A tyrosine on a β-strand sits at the centre of this site on the target, a PqqD family protein from unclassified Caldilineaceae. A 92-residue minibinder pairs a short strand with the tyrosine's backbone and lays a helix against its ring.

Target sequence: MASKPKIHLATRVQQSPNPIATSPVDEDLMMFSQERNSYFALKGPARAIWERIAQPIVVEQLCEELTAEFDDVDIDECQRDVIAFLTELQDEGLIRLID

Starting binder: SNDPGVLSARQLLEVLQLLIKRLSKKATKKSQKKKIKKSKKQAEKLEELVKNQKPEDEESNAEIAKKIIKEVLKALDDVEGKPPWITKIPVN

The two are predicted to dock like this:
């Protein structure tokens, strides 16, 4: 089984180009991927991240934008949580890495 | 542009019903089973609202969809405790 590239602070990410239907409510988001034949529930910070990666962005810059938007967010903790979440999205084929 | 559309109330009701079915199999505690029973009752009410939707009543349809999404999120919170940032709900 082929290994996938690991996500780190210098990685550039973007939403997969595959169509995804969405329904936002408050801070959260429901998504459907026909490719995965699956629904996804994105809670709080996940939706903010998803929306910011509609265009390519470097992980480190993404975290800087999130800490500026949300109060009392430690940058090191933000980076760890964002990388873990993006890795989950990568596992589900919902994002792509941009050279 | 990546604007793939909006989930319909019927699709969101499907999510709720799939989630309740999966959580019912997963629940082992009496408190979890009690919360799932409440979610099933709410899902029945929401199913009637979806069944009686009028396509031209866009505002009412949006409110029904919002109620269904909130019940999905509540069911996740009730049974899984602190839910993860992303939860996958497969159709099959």
């Amino acid at each position: 089984m082929a290994s996938k590239p690991k996500i780190h602070l210098a990685t550039r990410v973007q939403q997969s180009p595959n169509p995804i239907a969405t329904s936002p409510v408050d801070e959260d988001l429901m998504m459907f991927s026909q490719e995965r034949n699956s629904y996804f529930a994105l809670k709080g910070p996940a939706r903010a991240i998803w929306e910011r990666i509609a265009q390519p962005i470097v992980v480190e810059q993404l975290c800087e934008e999130l800490t500026a938007e949300f109060d009392d967010v430690d940058i090191d903790e933000c980076q760890r949580d964002v990388i873990a979440f993006l890795t989950e999205l990568q596992d589900e084929g919902l994002i792509r890495l941009i050279d | 542009s990546n604007d793939p559309g909006v989930l319909s109330a019927r699709q969101l009701l499907e999510v709720l019903q799939l989630l309740i079915k999966r959580l019912s199999k997963k629940a082992t505690k009496k408190s979890q089973k009690k919360k799932i029973k409440k979610s099933k009752k709410q899902a029945e009410k929401l199913e009637e609202l979806v069944k009686n939707q009028k396509p031209e009543d866009e505002e009412s349809n949006a409110e029904i969809a919002k109620k269904i999404i909130k019940e999905v999120l509540k069911a996740l919170d009730d049974v899984e405790g602190k839910p993860p940032w992303i939860t996958k709900i497969p159709v099959n």

All structures, and all judgments that binding rises, falls or holds, are computed rather than measured. Each variant is built on and compared with the template, the best design so far.

## Variant 1

V6L, I69R and K70Q replace the peripheral Val6 and two residues of binder helix 3: Ile69, which touches target Ser23, Val25 and Met30, and Lys70, which also meets Val25. The set is predicted to be strongly damaging. Arg69 keeps only target Val25 and Gln70 has no steady partner, suggesting that charge suits this largely nonpolar patch poorly.

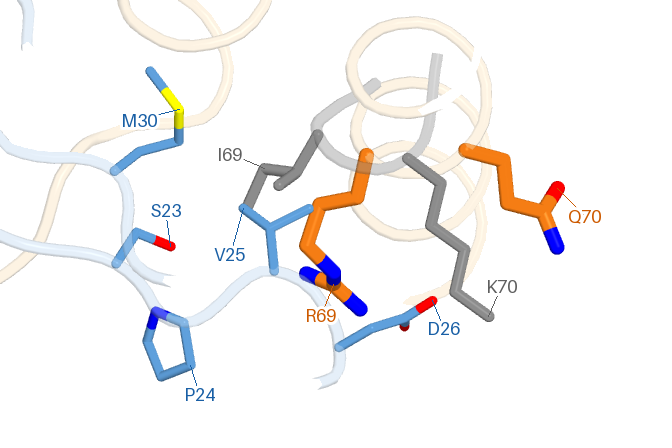
I69R and K70Q near target Ser23, Val25 and Met30, with old side chains gray, new ones orange and target residues blue. The close-ups each come from a single predicted structure, whose polar contacts are dashed; the text follows the consensus of the predictions, so the two can differ.

## Variant 2

V6L returns with W85F and K88S. Binder Trp85, in a loop, contacts target Pro45, Ile49, Asp81 and Phe85, while binder Lys88 forms a salt bridge with target Glu92. These substitutions are predicted to destabilize the complex. The smaller ring loses target Pro45, Ile49 and a backbone hydrogen bond to Lys43, and serine loses the bridge. Either change could be responsible.

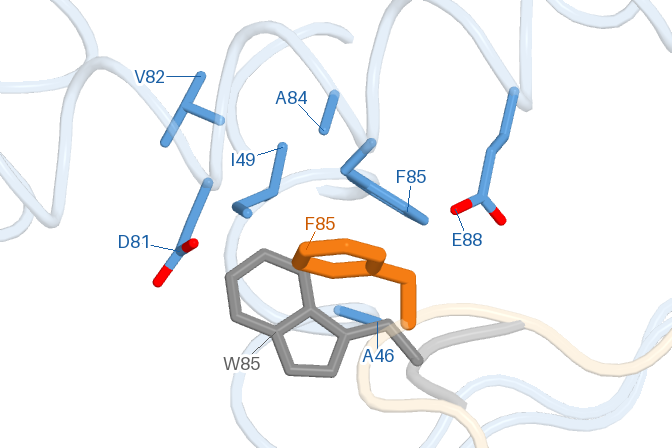
W85F beside target Ile49, Asp81 and Phe85.

## Variant 3

S60E and K82E place glutamates in binder helix 3 and a loop, at positions without steady target contact. The pair is predicted to be beneficial and gives the new template. Neither glutamate engages the target, so contacts do not explain the gain. Added negative charge may ease repulsion within the lysine-rich binder.

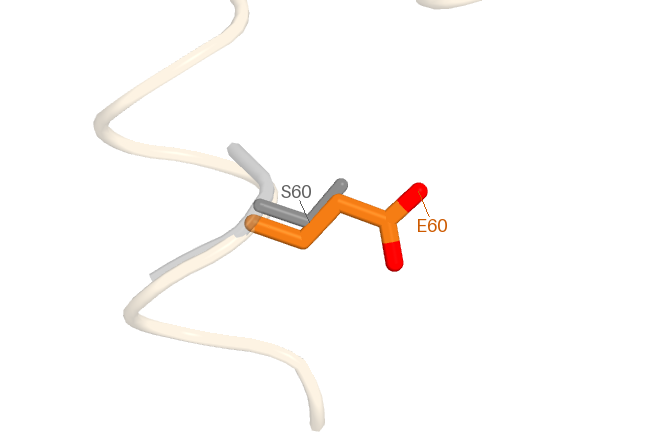
S60E, with no target residue near enough to draw.

## Variant 4

L7D and W85Y change the same tryptophan and binder Leu7, a loop residue lying across target Ala21 to Ser23, Met30 to Phe32, and Tyr39. The predicted effect is deleterious. Asp7 only grazes the target, plausibly because a carboxylate is costly to bury. Tyr85 hydrogen-bonds to target Asp81 but gives up Pro45 and Ile49.

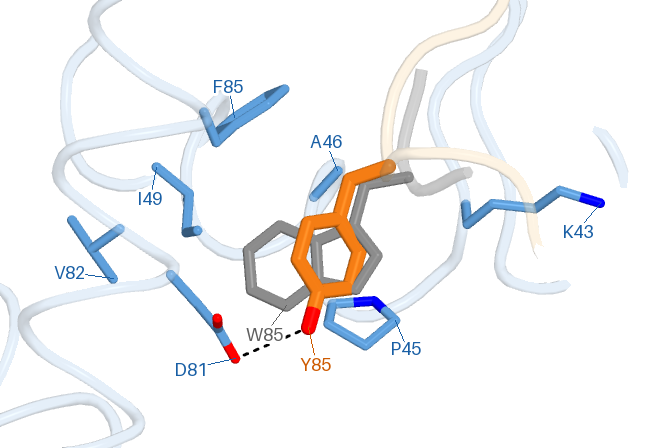
W85Y among target Pro45, Ala46, Ile49, Asp81 and Phe85.

## Variant 5

V15A, P90R and V91L alter binder helix 1 and the C-terminus. Val15 rests on target Met30 and Tyr39, Pro90 makes little contact, and Val91 shares a backbone hydrogen bond with target Asn37. Marked destabilization of the complex is predicted. Ala15 no longer reaches Met30 and Leu91 lacks the backbone bond, losses that may outweigh a new salt bridge from Arg90 to target Glu92.

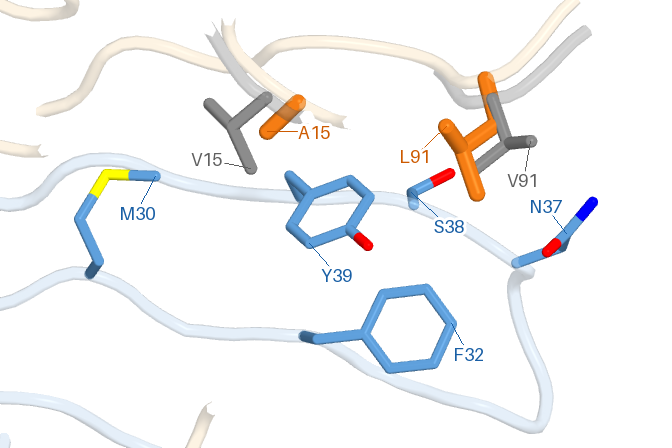
V91L and V15A with target Met30, Phe32, Asn37 and Tyr39.

## Variant 6

E14M and K88R replace binder Glu14, hydrogen-bonded to target Tyr39, and the lysine paired with target Glu92. This variant is predicted to be damaging. Arg88 retains the salt bridge, whereas Met14 has no steady contact and binder Gln11 and Val15 each lose some packing. A looser fit of helix 1 is a plausible cause.

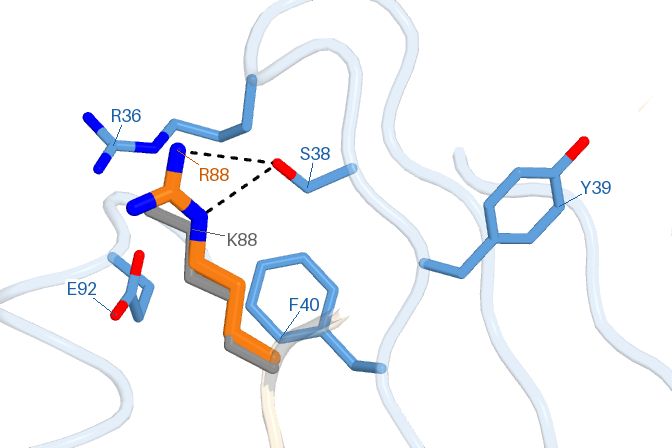
K88R near target Arg36, Ser38, Phe40 and Glu92.

## Variant 7

V15R, L18M and I86E affect binder Val15 and Leu18, both against target Tyr39, and the strand residue Ile86, which contacts target Phe40, Leu42, Phe85 and Glu88. Together they are predicted to be severely deleterious. The binder cannot be placed reliably, so its new contacts are unknown. Two charges at hydrophobic contact positions probably disrupt the fit.

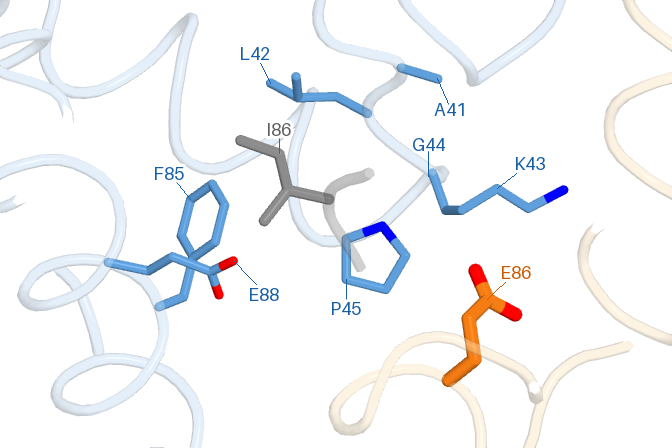
I86E, overlaid on the template's pose, near target Leu42, Phe85 and Glu88.

## Variant 8

I86F, T87V and I89V all lie in the binder strand, where Ile86 faces target Phe40 and Leu42, and Thr87 and Ile89 pair with the backbones of target Ala41 and Tyr39. The combination is predicted to stabilize the complex and is carried forward. Both backbone pairings persist, and Phe86 also reaches target Leu89. Fuller hydrophobic packing may help, as may valine's preference for strands, but no substitution is isolated.

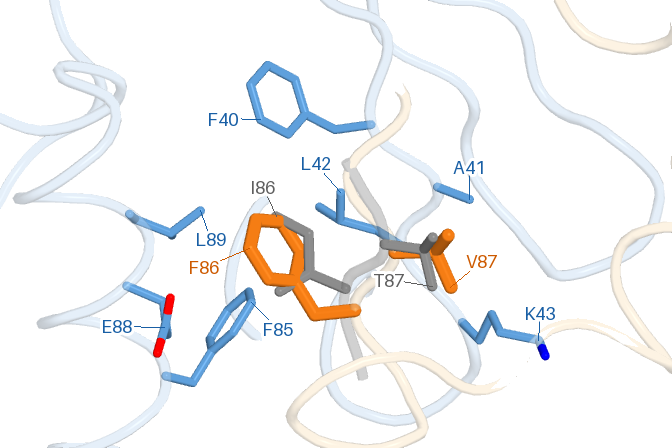
I86F and T87V against target Phe40, Ala41, Leu42 and Leu89.

## Variant 9

I64E, F86M and V89I change the noncontacting binder Ile64, replace the phenylalanine that reaches target Leu89, and restore isoleucine opposite target Tyr39. Predicted to be advantageous, this variant becomes the template. Met86 keeps all the ring's partners, and binder Lys70 now meets target Asp26. Flexible methionine may fit more comfortably, although the contacts do not single out a cause.

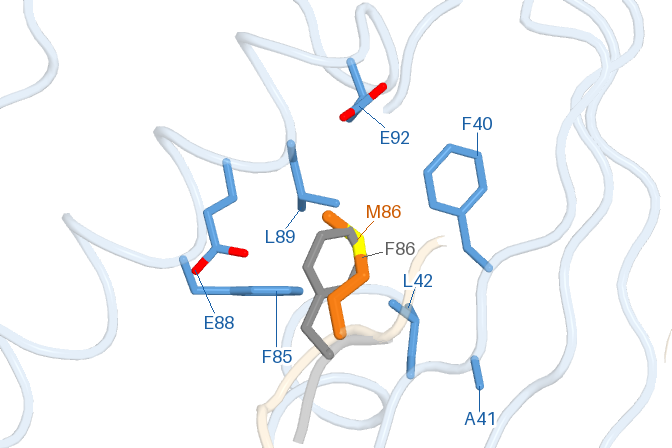
F86M among target Phe40, Leu42, Phe85 and Leu89.

## Variant 10

W85V and K88N shorten the binder tryptophan lying against the target's helices and the lysine bridging to target Glu92. The pair is predicted to be deleterious. Val85 retains the backbone bond to target Lys43 but packs against target Phe85 alone, and Asn88 offers Glu92 a hydrogen bond. Less buried surface and the missing ion pair may both contribute.

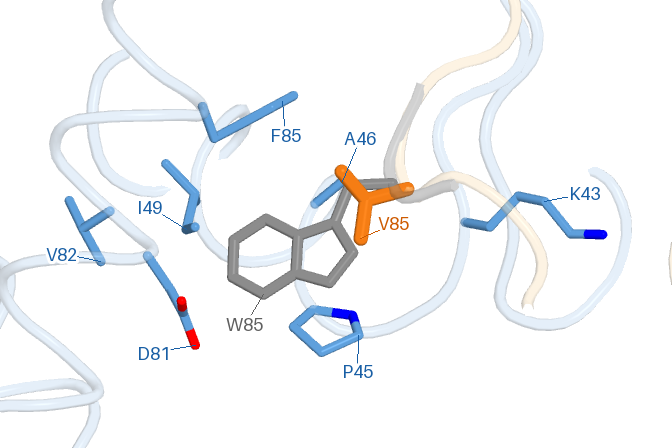
W85V near target Lys43, Pro45, Ile49 and Phe85.

## Variant 11

L7H, W85F and M86L exchange binder residues seated on target Met30, Ile49 and Leu42, respectively. They are predicted to destabilize the complex greatly. His7 hydrogen-bonds to target Ser23 but loses Phe32, the new phenylalanine again misses target Pro45 and Ile49, and Leu86 keeps methionine's partners. The added polar bonds apparently cannot offset the altered packing.

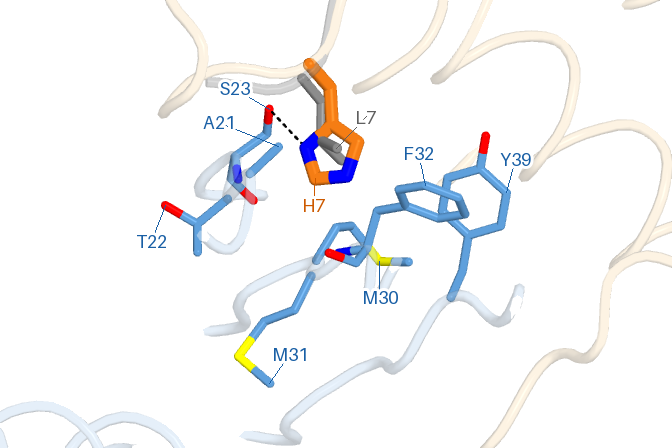
L7H beside target Ser23, Met30 and Phe32.

## Variant 12

L7Y and D77N replace binder Leu7, whose contacts include a backbone hydrogen bond to target Ser23, and Asp77, salt-bridged to target Lys43. The prediction is strongly damaging. Tyr7 bonds to the backbone of target Met31 and Phe32 instead, and binder Gln11 stops packing against target Tyr39. Asn77 reduces the bridge to a hydrogen bond. Crowding by the ring or the lost charge could account for this.

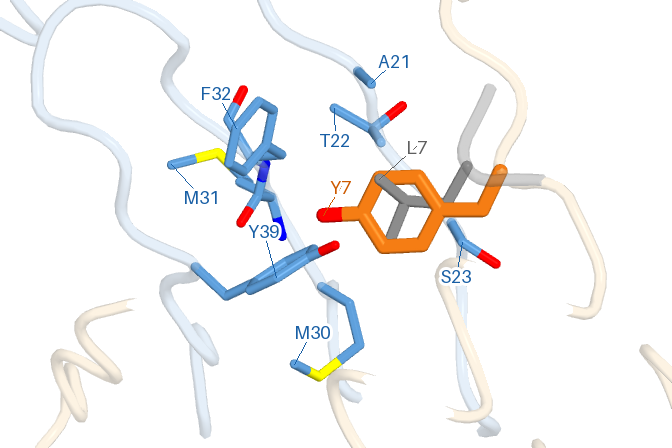
L7Y with target Met31, Phe32 and Tyr39.

## Variant 13

L7F and Q11I alter the same leucine and binder Gln11, which touches target Tyr39 and makes a backbone hydrogen bond to it. This pair is predicted to be highly deleterious. Phe7 adds contacts with target Met31 and Tyr39, but both positions lose their hydrogen bonds, suggesting that precise fit matters more here than extra hydrophobic surface.

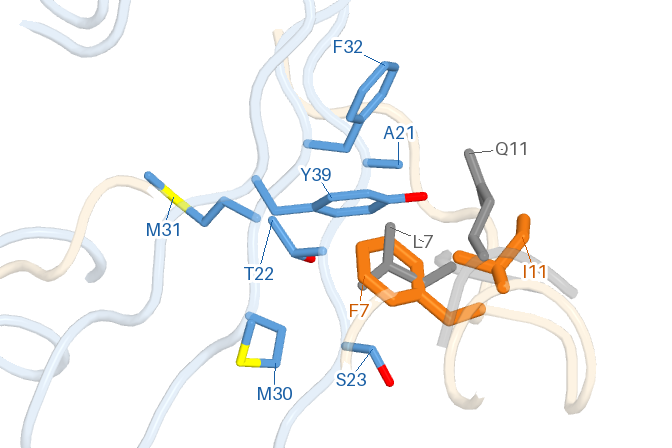
L7F and Q11I near target Ser23, Met30 and Tyr39.

## Variant 14

L7Y, K70Y and M86F put aromatic rings where the binder touches target Met30, forms a salt bridge with Asp26, and contacts Leu42, respectively. The complex is predicted to be substantially destabilized. All three rings touch more target residues, yet the salt bridge disappears and binder Gln11 again loses its packing on target Tyr39. Because Phe86 belonged to an earlier template, the tyrosines are the likelier causes.

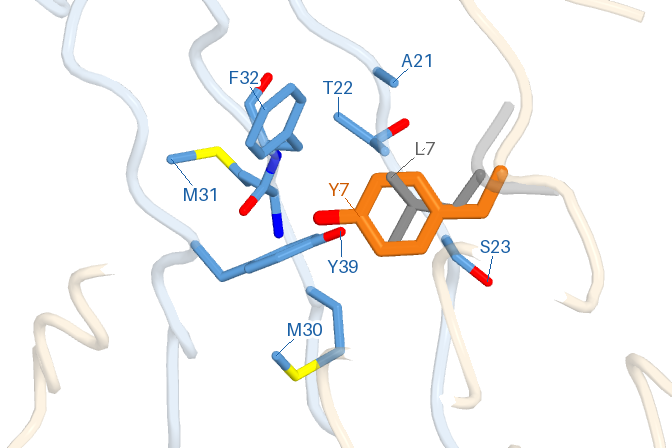
L7Y among target Ala21, Ser23, Met30 and Tyr39.

## Variant 15

V6Q and I89Y change binder Val6, at the interface margin, and Ile89, which meets target Tyr39 through packing and backbone pairing. The substitutions are predicted to be neutral, and the template is retained. Gln6 stays marginal, while Tyr89 keeps the backbone bond without the packing, so the main chain may matter most at position 89.

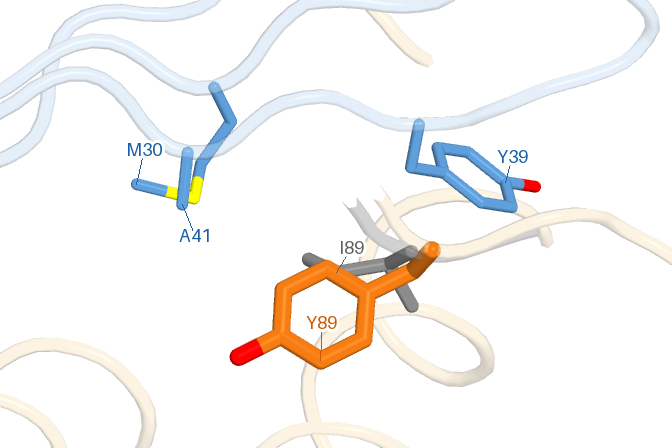
I89Y near target Met30, Tyr39 and Ala41.

## Variant 16

L12T, E14I and I69D modify the binder helices, where Leu12 brushes target Ser23, Glu14 hydrogen-bonds to target Tyr39, and Ile69 leans on target Val25. A severely damaging effect is predicted. Thr12 and Asp69 make no lasting contact, and Ile14 touches the tyrosine without bonding to it. Beyond these losses, the new polar residues may disturb packing between the helices.

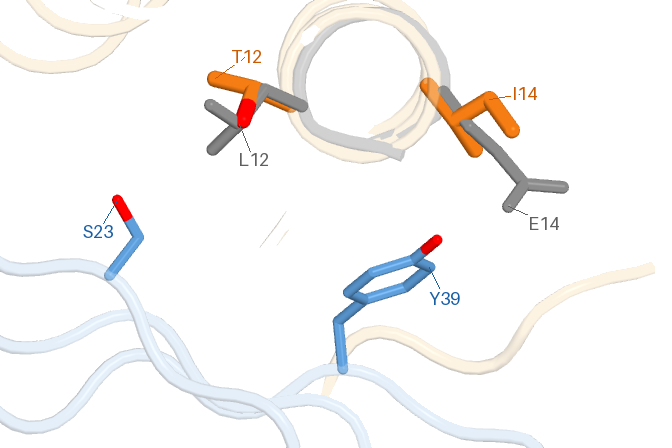
E14I and L12T with target Ser23 and Tyr39.

## Variant 17

V6L, L7I and V87Q replace the binder's marginal Val6, the leucine on target Met30, and the valine paired with target Ala41. The set is predicted to be deleterious. Gln87 preserves the pairing, and Ile7 packs much like leucine, although its backbone bond shifts from target Ser23 to Thr22. These modest differences offer no clear explanation.

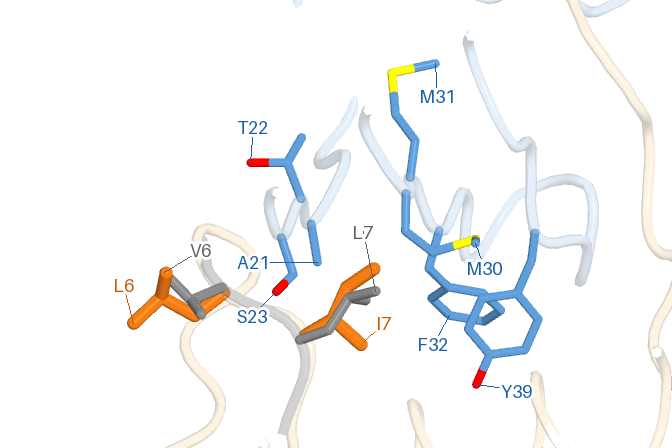
L7I and V6L beside target Ala21, Thr22, Ser23 and Met30.

## Variant 18

P83T, P84I and K88Q remove two binder loop prolines that skim target Lys43, along with the lysine paired with target Glu92. The variant is predicted to destabilize the complex. The loop residues remain peripheral, and Gln88 makes a hydrogen bond in place of the salt bridge. A more flexible loop or weaker electrostatic attraction may be responsible.

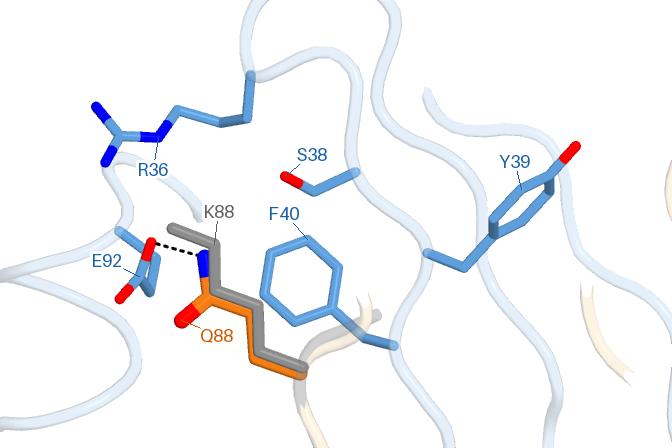
K88Q near target Arg36, Phe40 and Glu92.

## Final design and target preferences

Variant 9 is the best design overall, with a confidently modelled interface and a large predicted advantage over the start. It carries S60E, I64E, K82E, I86M and T87V.

Final binder: SNDPGVLSARQLLEVLQLLIKRLSKKATKKSQKKKIKKSKKQAEKLEELVKNQKPEDEEENAEEAKKIIKEVLKALDDVEGEPPWMVKIPVN

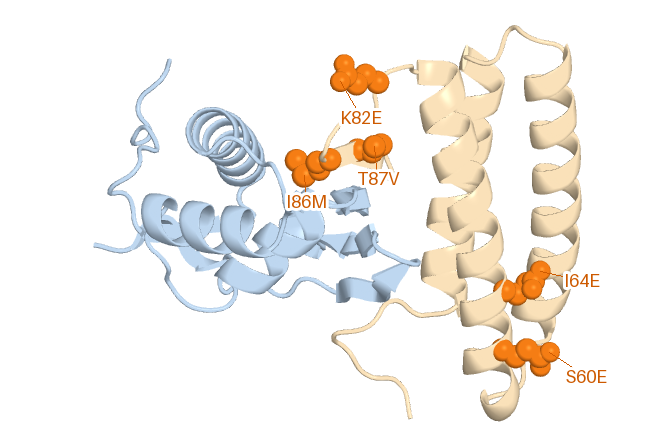
The final complex, with the target pale blue, the binder pale orange and side chains that differ from the start as orange spheres.

The predictions favor a binder whose backbone pairs with target Asn37, Tyr39, Ala41 and Lys43, while binder Gln11, Glu14, Val15 and Leu18 surround the Tyr39 side chain. On one flank, they favor binder Leu7 against target Met30 and Phe32, and a nonpolar residue at 69 against target Val25. On the other, they favor tryptophan at binder position 85 and methionine or phenylalanine at 86. Binder Lys70, Asp77 and Lys88 complement target Asp26, Lys43 and Glu92, while position 89 accepts several side chains and glutamates away from the interface accompany predicted gains.

Because every variant combines substitutions, these individual preferences remain inferences. The predictions disfavor replacing binder Leu7, shrinking Trp85 or Val15, putting charge at positions 15, 69 or 86, and trading established hydrogen bonds or salt bridges for extra bulk.